# Reshaping a nanobody's interface with a RelE/ParE family toxin

The target, a type II toxin-antitoxin system RelE/ParE family toxin: MSFKIKFSKNLEEILRRLKRKDYALFLRIQKKIIQISNSDEVSIQHFKNLRGDLSNYKRVHIGHFVLLFRVEGNTIIFEDFRHHDKAYQR

The starting nanobody: QVQLQESGGGLVQAGGSLRLSCTTSGFTSNRYFISWFRQAPGEEREFVGAIYVSLGFTDYADSVEGRFTISRDNAKNTFYLQMNSLKTEDTAVYYCARILIDRGRPNNPRGVDVWGQGTQVTVSS

This is the structural model for those sequences.
């Protein structure tokens, strides 16, 4: 079973900026997104969730940053990319 | 009207290189994949690789990883499939295709909303 994928408009804007300003980081994020997108229903549950009000969001670390995504039905939605220290901000 | 047209197919010896083009017209958005598929006689269409146009993300089938590269001409709506180190098993009709991001994954031919006509690639030993 394979997931559909979506990107939030906010994340797309962040990634377009990173492609221009930090291409190495952009490529690391690309690799991680592809890895996550190839998950099945079992393996995707191994990604850790945020706590509290954001508990529907899953996260993965990329250096000092986190990539936030969530699973809604058969779709993975990549939502945000932010510094680790800001990962729990609303 | 949305259209895709492939070109650049031909006969090439094993170990050689070939570049296919996919010219797009009528597109008003960038939230789609351009995917390449190939089909040998009697077989189903096999995923080769794709680019998510909005971000430039690329992905490839394992059988072509490291040998094939997808790129885009920023001045035009043309996408390229650069095929290096060609093998006889790469012989097929190659299709470019559009898949809207909200309809499915780039490697699923059932999600294609526009197909090109195909271009023959023949790799001789």
């Amino acid at each position: 079973m394979s997931f559909k994928i979506k990107f939030s408009k906010n994340l797309e804007e962040i990634l377009r900026r990173l492609k221009r300003k930090d291409y190495a980081l952009f490529l690391r994020i690309q690799k991680k997104i592809i890895q996550i997108s190839n998950s099945d229903e079992v393996s995707i549950q191994h990604f850790k969730n945020l706590r509290g009000d954001l508990s529907n969001y899953k996260r993965v670390h990329i250096g000092h940053f986190v990539l936030l995504f969530r699973v809604e039905g058969n779709t993975i939605i990549f939502e945000d990319f932010r510094h680790h220290d800001k990962a729990y901000q609303r | 009207q949305v259209q895709l047209q492939e070109s650049g197919g031909g006969l090439v010896q094993a170990g050689g290189s070939l570049r296919l083009s996919c010219t797009t017209s009528g597109f008003t958005s960038n939230r789609y994949f351009i995917s390449w598929f190939r089909q040998a006689p009697g077989e189903e269409r096999e995923f080769v690789g794709a680019i998510y146009v909005s971000l430039g993300f690329t992905d490839y089938a394992d059988s072509v990883e490291g040998r094939f590269t997808i790129s885009r001409d920023n001045a035009k709506n043309t996408f390229y499939l650069q095929m290096n180190s060609l093998k006889t098993e790469d012989t097929a009709v190659y299709y470019c295709a559009r898949i809207l991001i909200d309809r499915g994954r780039p490697n699923n031919p059932r999600g294609v909303d526009v197909w090109g006509q195909g271009t023959q690639v023949t790799v001789s030993s």

The site spanned the target's N-terminal loop, the strand from Lys4 to Phe7, and helical residues between Glu12 and Asn38. The nanobody's CDR2 gathered around target Phe7 and Glu12, CDR1 formed a salt bridge to that glutamate, and CDR3 reached toward the target's N-terminus. Both chains are numbered sequentially, without an antibody numbering scheme.

All structures and effects described here were computed, and none was measured. Each mutant was built on and compared with the baseline, meaning the best design up to that point.

## The helical face and the CDR3 loop

The first mutant combined S54Y, I101N and P106R. In the starting nanobody, Ser54 hydrogen-bonded to target Glu12 and Arg16, Ile101 rested against target Phe7, and Pro106 had no lasting contact. The mutant was predicted to bind far better and became the baseline.

Tyr54 now lay against target Glu12 and Arg16, Asn101 hydrogen-bonded to the backbone of target Ile5, and Arg106 bonded to target Ser37 and Asn38. Binder Arg105 gained contacts at the target's N-terminus, while binder Arg31 lost a bond to the backbone of target Phe7. Pairing CDR3 with exposed polar groups probably helped, though no substitution could be credited alone.

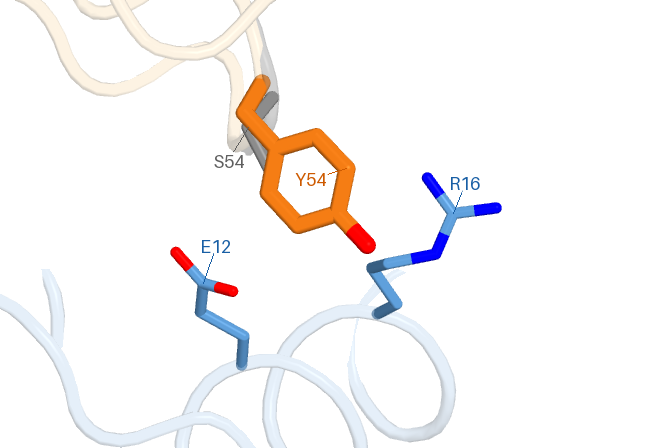
S54Y beside target Glu12 and Arg16, with the old side chain in gray, the new one in orange and target residues in blue. The close-ups each come from a single predicted structure, whose polar contacts are dashed; the text counts only contacts that most of the models share.

Next came R31L, Y54F and R105G. Binder Arg31 had formed the salt bridge with target Glu12, Tyr54 had covered target Glu12 and Arg16, and Arg105 had lain along target Met1, Ser2 and Lys4. The predicted effect was strongly negative, and no reliable binding pose emerged. Removing the arginines plausibly loosened both ends of the interface, since leucine carries no charge and glycine has no side chain.

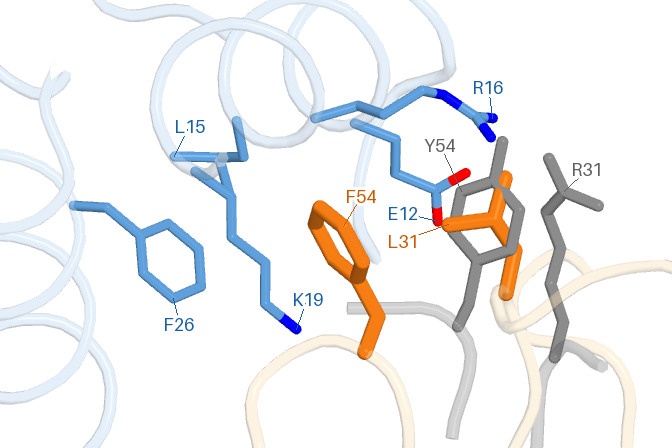
Y54F and R31L, with target Glu12, Leu15, Arg16, Lys19 and Phe26.

R31Y, L55Y and N108V were tried together. Binder Arg31 paired with target Glu12, Leu55 sat against target Phe7 and Leu15 with its backbone bonded to target Lys19, and Asn108 grazed target Met1. This mutant was predicted to bind far worse. Its placement was uncertain, leaving the lost charge and crowding by Tyr55 as possible causes only.

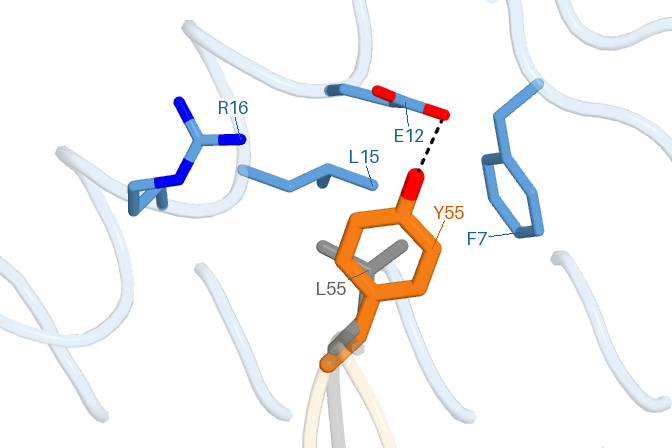
L55Y among target Phe7, Glu12, Leu15 and Arg16.

Another mutant carried Y54L, G104V and R106P. In the baseline, Tyr54 leaned on target Glu12 and Arg16, Gly104 brushed target Lys4, and Arg106 hydrogen-bonded to target Ser37 and Asn38. Binding was predicted to be much worse, and the model settled on no convincing complex. Proline cannot donate the hydrogen bonds that arginine made, which may have been part of the cost.

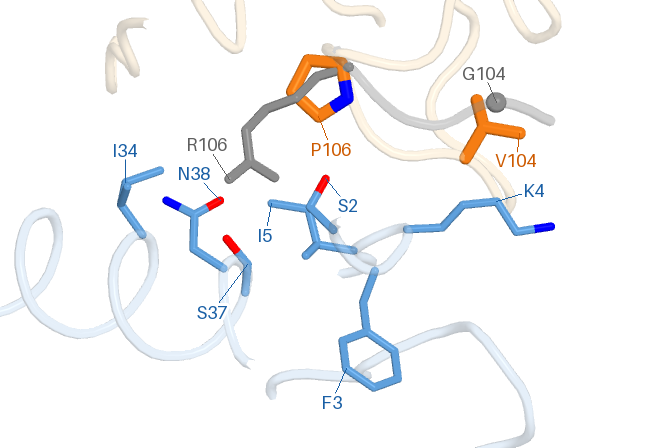
R106P and G104V laid onto the baseline's pose, near target Lys4, Ser37 and Asn38.

## The target's N-terminus

Y54F and N107D altered binder Tyr54, which contacted target Glu12 and Arg16, and binder Asn107, which hydrogen-bonded to target Ser2. The predicted effect was positive, and both substitutions entered the baseline.

Phe54 kept the same partners. Asp107 settled against target Met1 and Ser2, bonding to both the backbone and side chain of that serine. Elsewhere, binder Asp59 gained a bond to target Asn38, and binder Tyr52 lost its bond to target Glu12. A carboxylate readily accepts hydrogen bonds from amides and hydroxyls, making Asp107 the likelier contributor, although it was not tested alone.

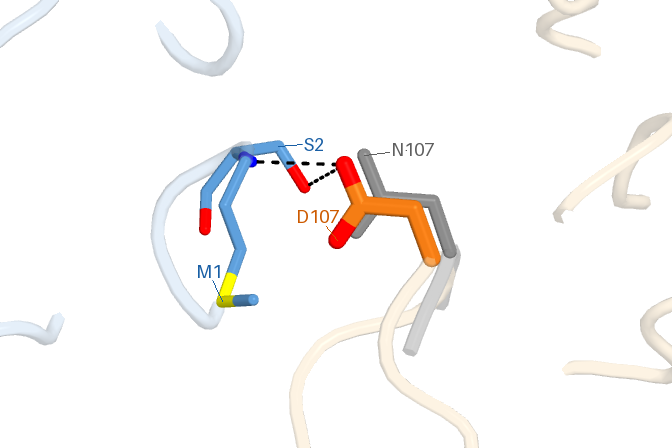
N107D next to target Met1 and Ser2.

F33Y was then paired with D107N. Binder Phe33 had packed against target Ile5, while Asp107 held target Met1 and Ser2. The mutant was predicted to bind far worse. Tyr33 only skimmed target Ile5, Asn107 retained just the side-chain bond to target Ser2, and binder Asp59 let go of target Asn38. This fitted a preference for aspartate at 107, but the added hydroxyl at 33 could also have interfered.

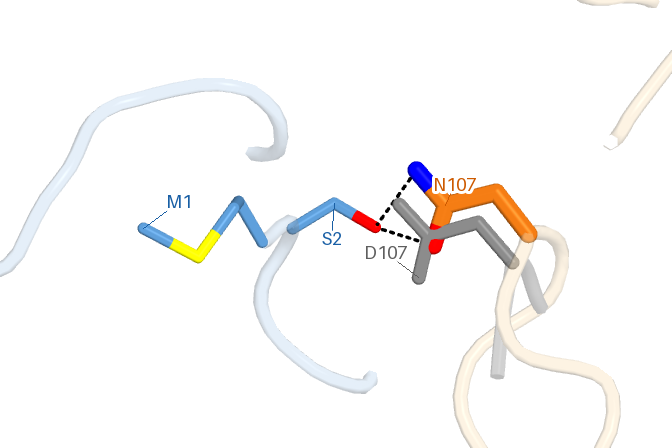
D107N with target Met1 and Ser2.

R105D and D107Y replaced an arginine touching target Met1 and Asn74 and the aspartate bonded to target Ser2. Their predicted effect was strongly negative. No trustworthy pose was available to explain it, though reversing one charge and exchanging another for a bulky ring could have disrupted CDR3's fit.

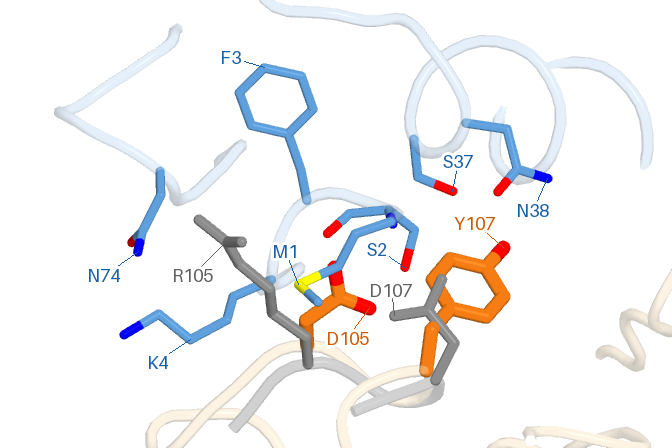
R105D and D107Y overlaid on the baseline's pose, near target Met1, Ser2, Lys4 and Asn74.

## CDR2 and the patch around target Phe7

F54Y and F57I both fell in CDR2. Binder Phe54 lay against target Glu12 and Arg16, and Phe57 against target Phe7, Phe26, Gln30 and Ile33. Predicted to bind better, this mutant became the new baseline.

Tyr54 preserved the ring's contacts, while Ile57 met target Phe7, Gln30 and Ile34. Binder Leu55 added packing against target Glu12 and Arg16, and the backbone of binder Thr58 bonded to target Gln30, although binder Asp59 lost its bond to target Asn38. The smaller residue at 57 may have let the loop sit closer, but its share could not be separated from that of Tyr54.

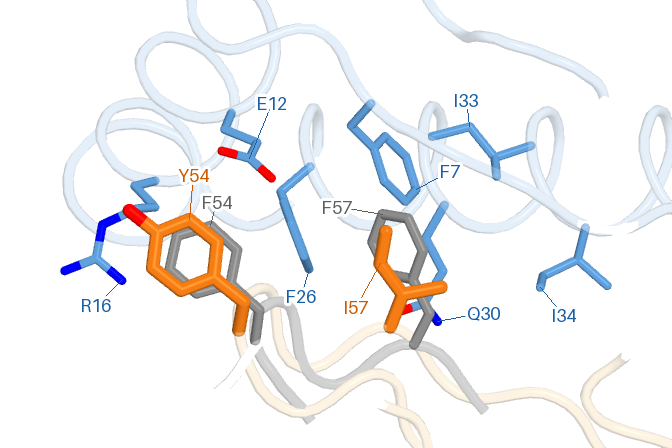
F57I and F54Y, with target Phe7, Glu12, Arg16, Phe26, Gln30, Ile33 and Ile34.

L55I and G104V followed. Binder Leu55 had nestled among target Phe7, Glu12, Leu15 and Arg16, whereas Gly104 scarcely reached target Lys4. The prediction was for far worse binding.

Ile55 traded target Arg16 for Phe26, and Val104 remained at the margin. New hydrogen bonds appeared elsewhere, yet binder Ile57, Asn101 and Asp102 lost their contacts with target Ile34, Ile5 and Lys6, respectively. Both incoming side chains branch close to the backbone, which may have distorted their loops.

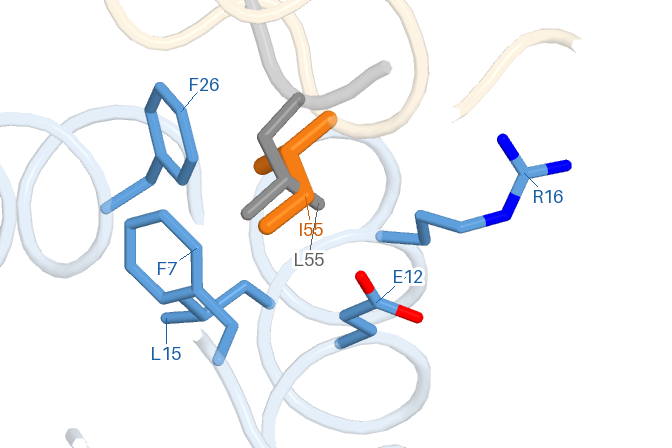
L55I amid target Phe7, Glu12, Leu15, Arg16 and Phe26.

Y52Q and T58H changed a tyrosine resting on target Phe7 and a threonine whose backbone bonded to target Gln30. The predicted effect was large and negative. His58 kept the backbone bond, but Gln52 found no stable partner, and contacts made by binder Leu55, Asn101 and Arg106 were lost. Removing the aromatic packing was a plausible cause.

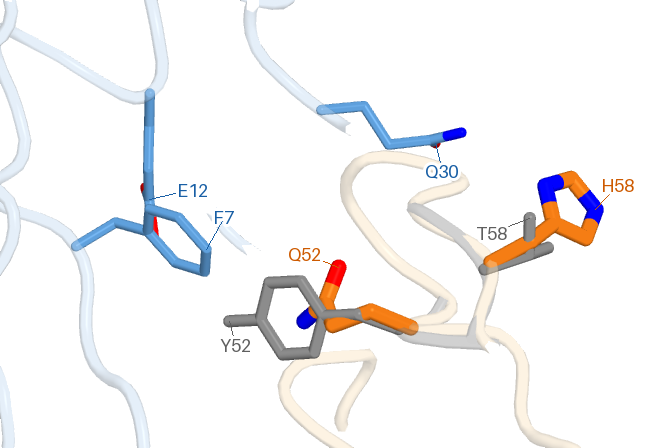
T58H and Y52Q near target Phe7, Glu12 and Gln30.

G56R, T58E and N101R came as a set. Binder Gly56 lightly touched target Lys19 and Gln30, the Thr58 backbone bonded to target Gln30, and Asn101 bonded to the backbone of target Ile5. The mutant was predicted to bind much worse.

Contacts at 56 and 58 were unchanged, but Arg101 left the strand for a salt bridge with target Glu12, and binder Leu55 lost its hold on target Arg16 and Lys19. The new charge pair apparently did not make up for those losses.

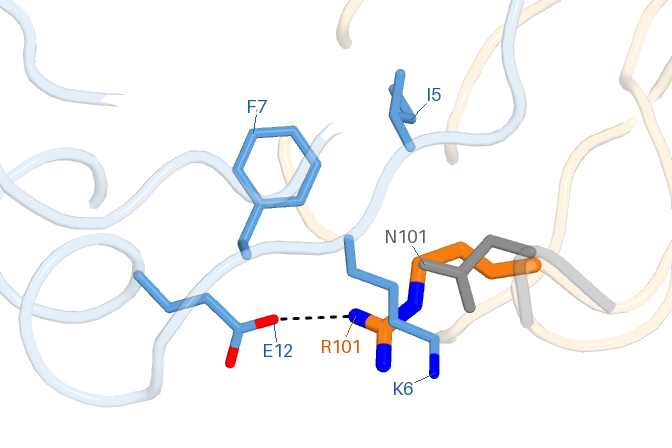
N101R with target Ile5, Lys6, Phe7 and Glu12.

I57N, T58L and R106W spanned CDR2 and CDR3. Binder Ile57 had contacted target Phe7, Gln30 and Ile34, Thr58 had made its backbone bond to target Gln30, and Arg106 had bonded to target Ser2, Ser37 and Asn38. Predicted binding was far worse, with no dependable pose. A polar amide on a hydrophobic patch and a large ring among polar partners both seemed poor matches.

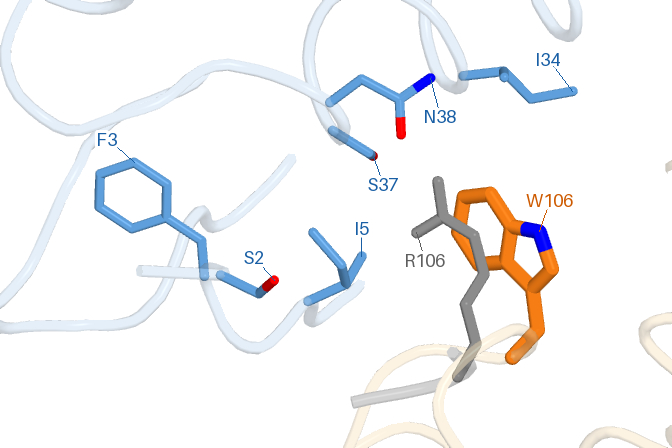
R106W near target Ser2, Ile34, Ser37 and Asn38.

## The strand edge and its neighbouring helix

N101V and R105Q replaced the asparagine bonded to the backbone of target Ile5 and the arginine lying across target Met1 and Lys4. The predicted effect was negative. Val101 made only faint contact with target Ile5. Gln105 kept the arginine's bond to the backbone of target Ser2 and its contact with target Lys4, but not target Met1, and binder Asp102 left target Lys6. Valine's side chain cannot hydrogen-bond, which probably contributed.

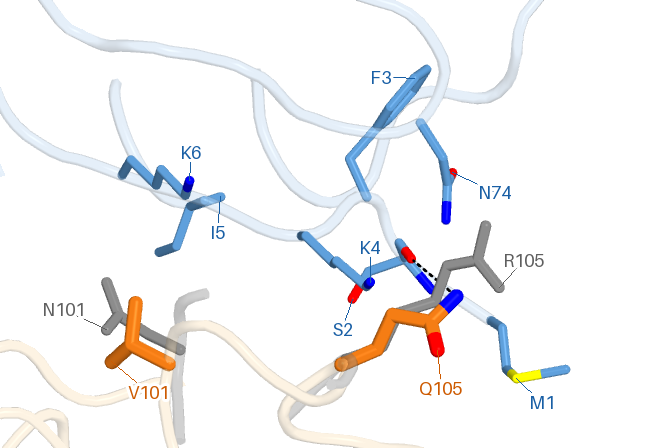
R105Q and N101V along target Met1 to Lys6, with target Asn74.

In the I57F and G104R mutant, the outgoing isoleucine had touched target Phe7, Gln30 and Ile34, and the glycine had just reached target Lys4. It was predicted to bind far worse and could not be placed with confidence. Because earlier baselines had accommodated Phe57, suspicion fell more on Arg104, which may have restricted the loop or been repelled by target Lys4.

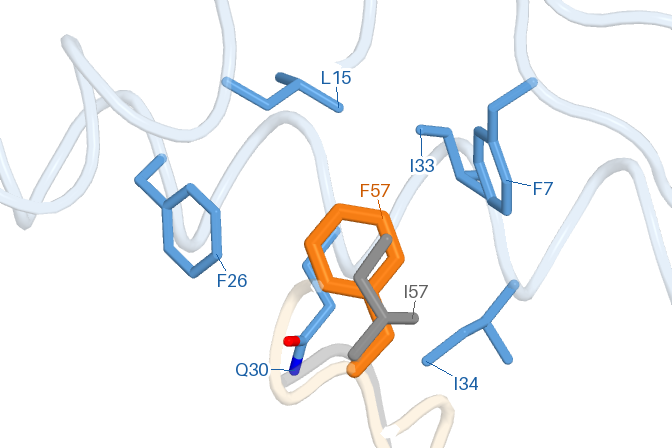
I57F among target Phe7, Phe26, Gln30, Ile33 and Ile34.

R103E and R105W exchanged binder Arg103, at the fringe of target Lys4, and Arg105, which contacted target Met1, Ser2 and Lys4. A strongly negative effect was predicted. Glu103 stayed peripheral, while Trp105 moved to target Ile5 and Ile34. Binder Tyr52 regained its bond to target Glu12, but Asn101 and Arg106 lost theirs to target Ile5 and Ser37, respectively. The tryptophan may have drawn CDR3 out of position.

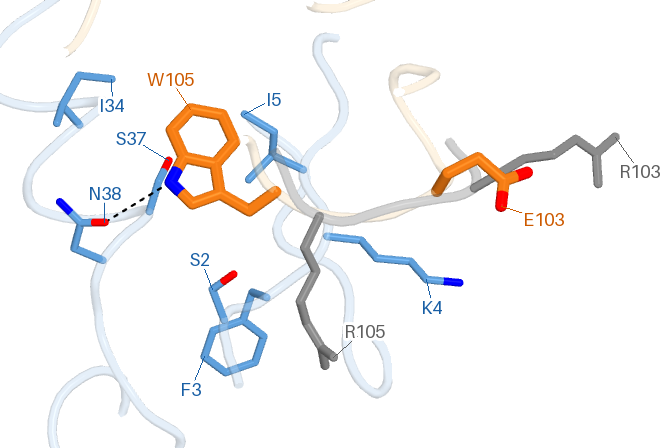
R105W and R103E near target Ser2, Lys4, Ile5 and Ile34.

I57L, R106P and D107S affected binder Ile57 on the patch around target Phe7, Arg106 at target Ser2, Ser37 and Asn38, and Asp107 at target Met1 and Ser2. This mutant was predicted to bind far worse and gave no reliable complex. Loss of CDR3's polar network was a reasonable explanation, so little could be concluded about Leu57.

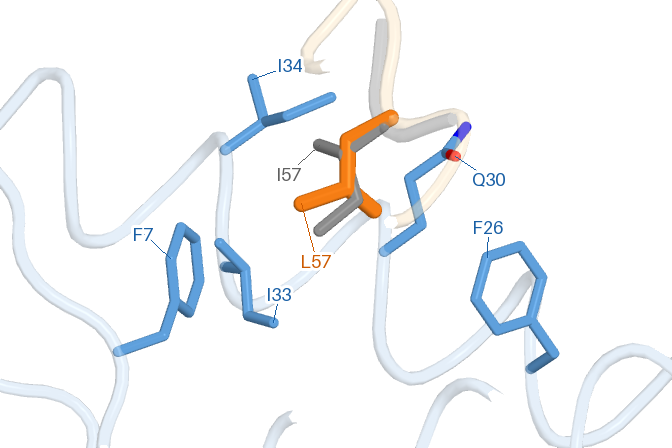
I57L with target Phe7, Phe26, Gln30, Ile33 and Ile34.

## The interface as a whole

The best design carried S54Y, F57I, I101N, P106R and N107D. It was predicted to bind far better than the starting nanobody, and its interface was modelled with confidence.

Its sequence: QVQLQESGGGLVQAGGSLRLSCTTSGFTSNRYFISWFRQAPGEEREFVGAIYVYLGITDYADSVEGRFTISRDNAKNTFYLQMNSLKTEDTAVYYCARILNDRGRRDNPRGVDVWGQGTQVTVSS

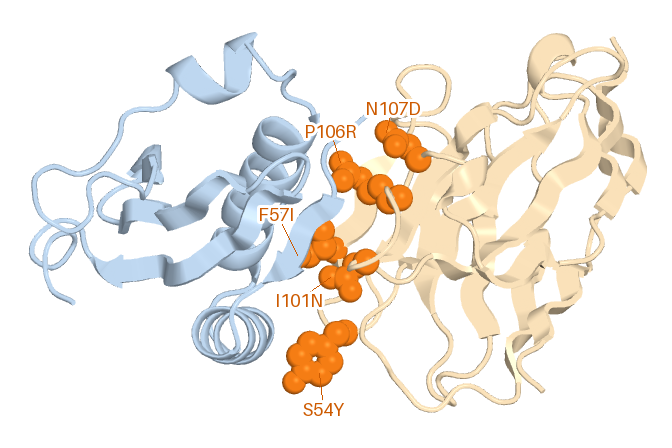
The final complex, with the target in pale blue, the binder in pale orange and side chains that differ from the start as orange spheres.

Because substitutions always came in groups, preferences at single positions remained inferences. In the binder's CDR2, the predictions favored Tyr52, Leu55 and a hydrophobic residue at 57, isoleucine in the best design, around target Phe7. They also favored an aromatic ring at 54, either tyrosine or phenylalanine, over target Glu12 and Arg16. In CDR1, they supported keeping Arg31 for target Glu12 and Phe33 for target Ile5.

In CDR3, the predictions favored polar side chains: Asn101 for the target's strand backbone, Arg105 and Asp107 for its N-terminus, and Arg106 for target Ser37 and Asn38. They disfavored mutants that enlarged Gly104, put bulky aromatics at 105 to 107, replaced the packing residues at 52 or 57 with polar amides, or gave up CDR3's hydrogen bonds to the target backbone.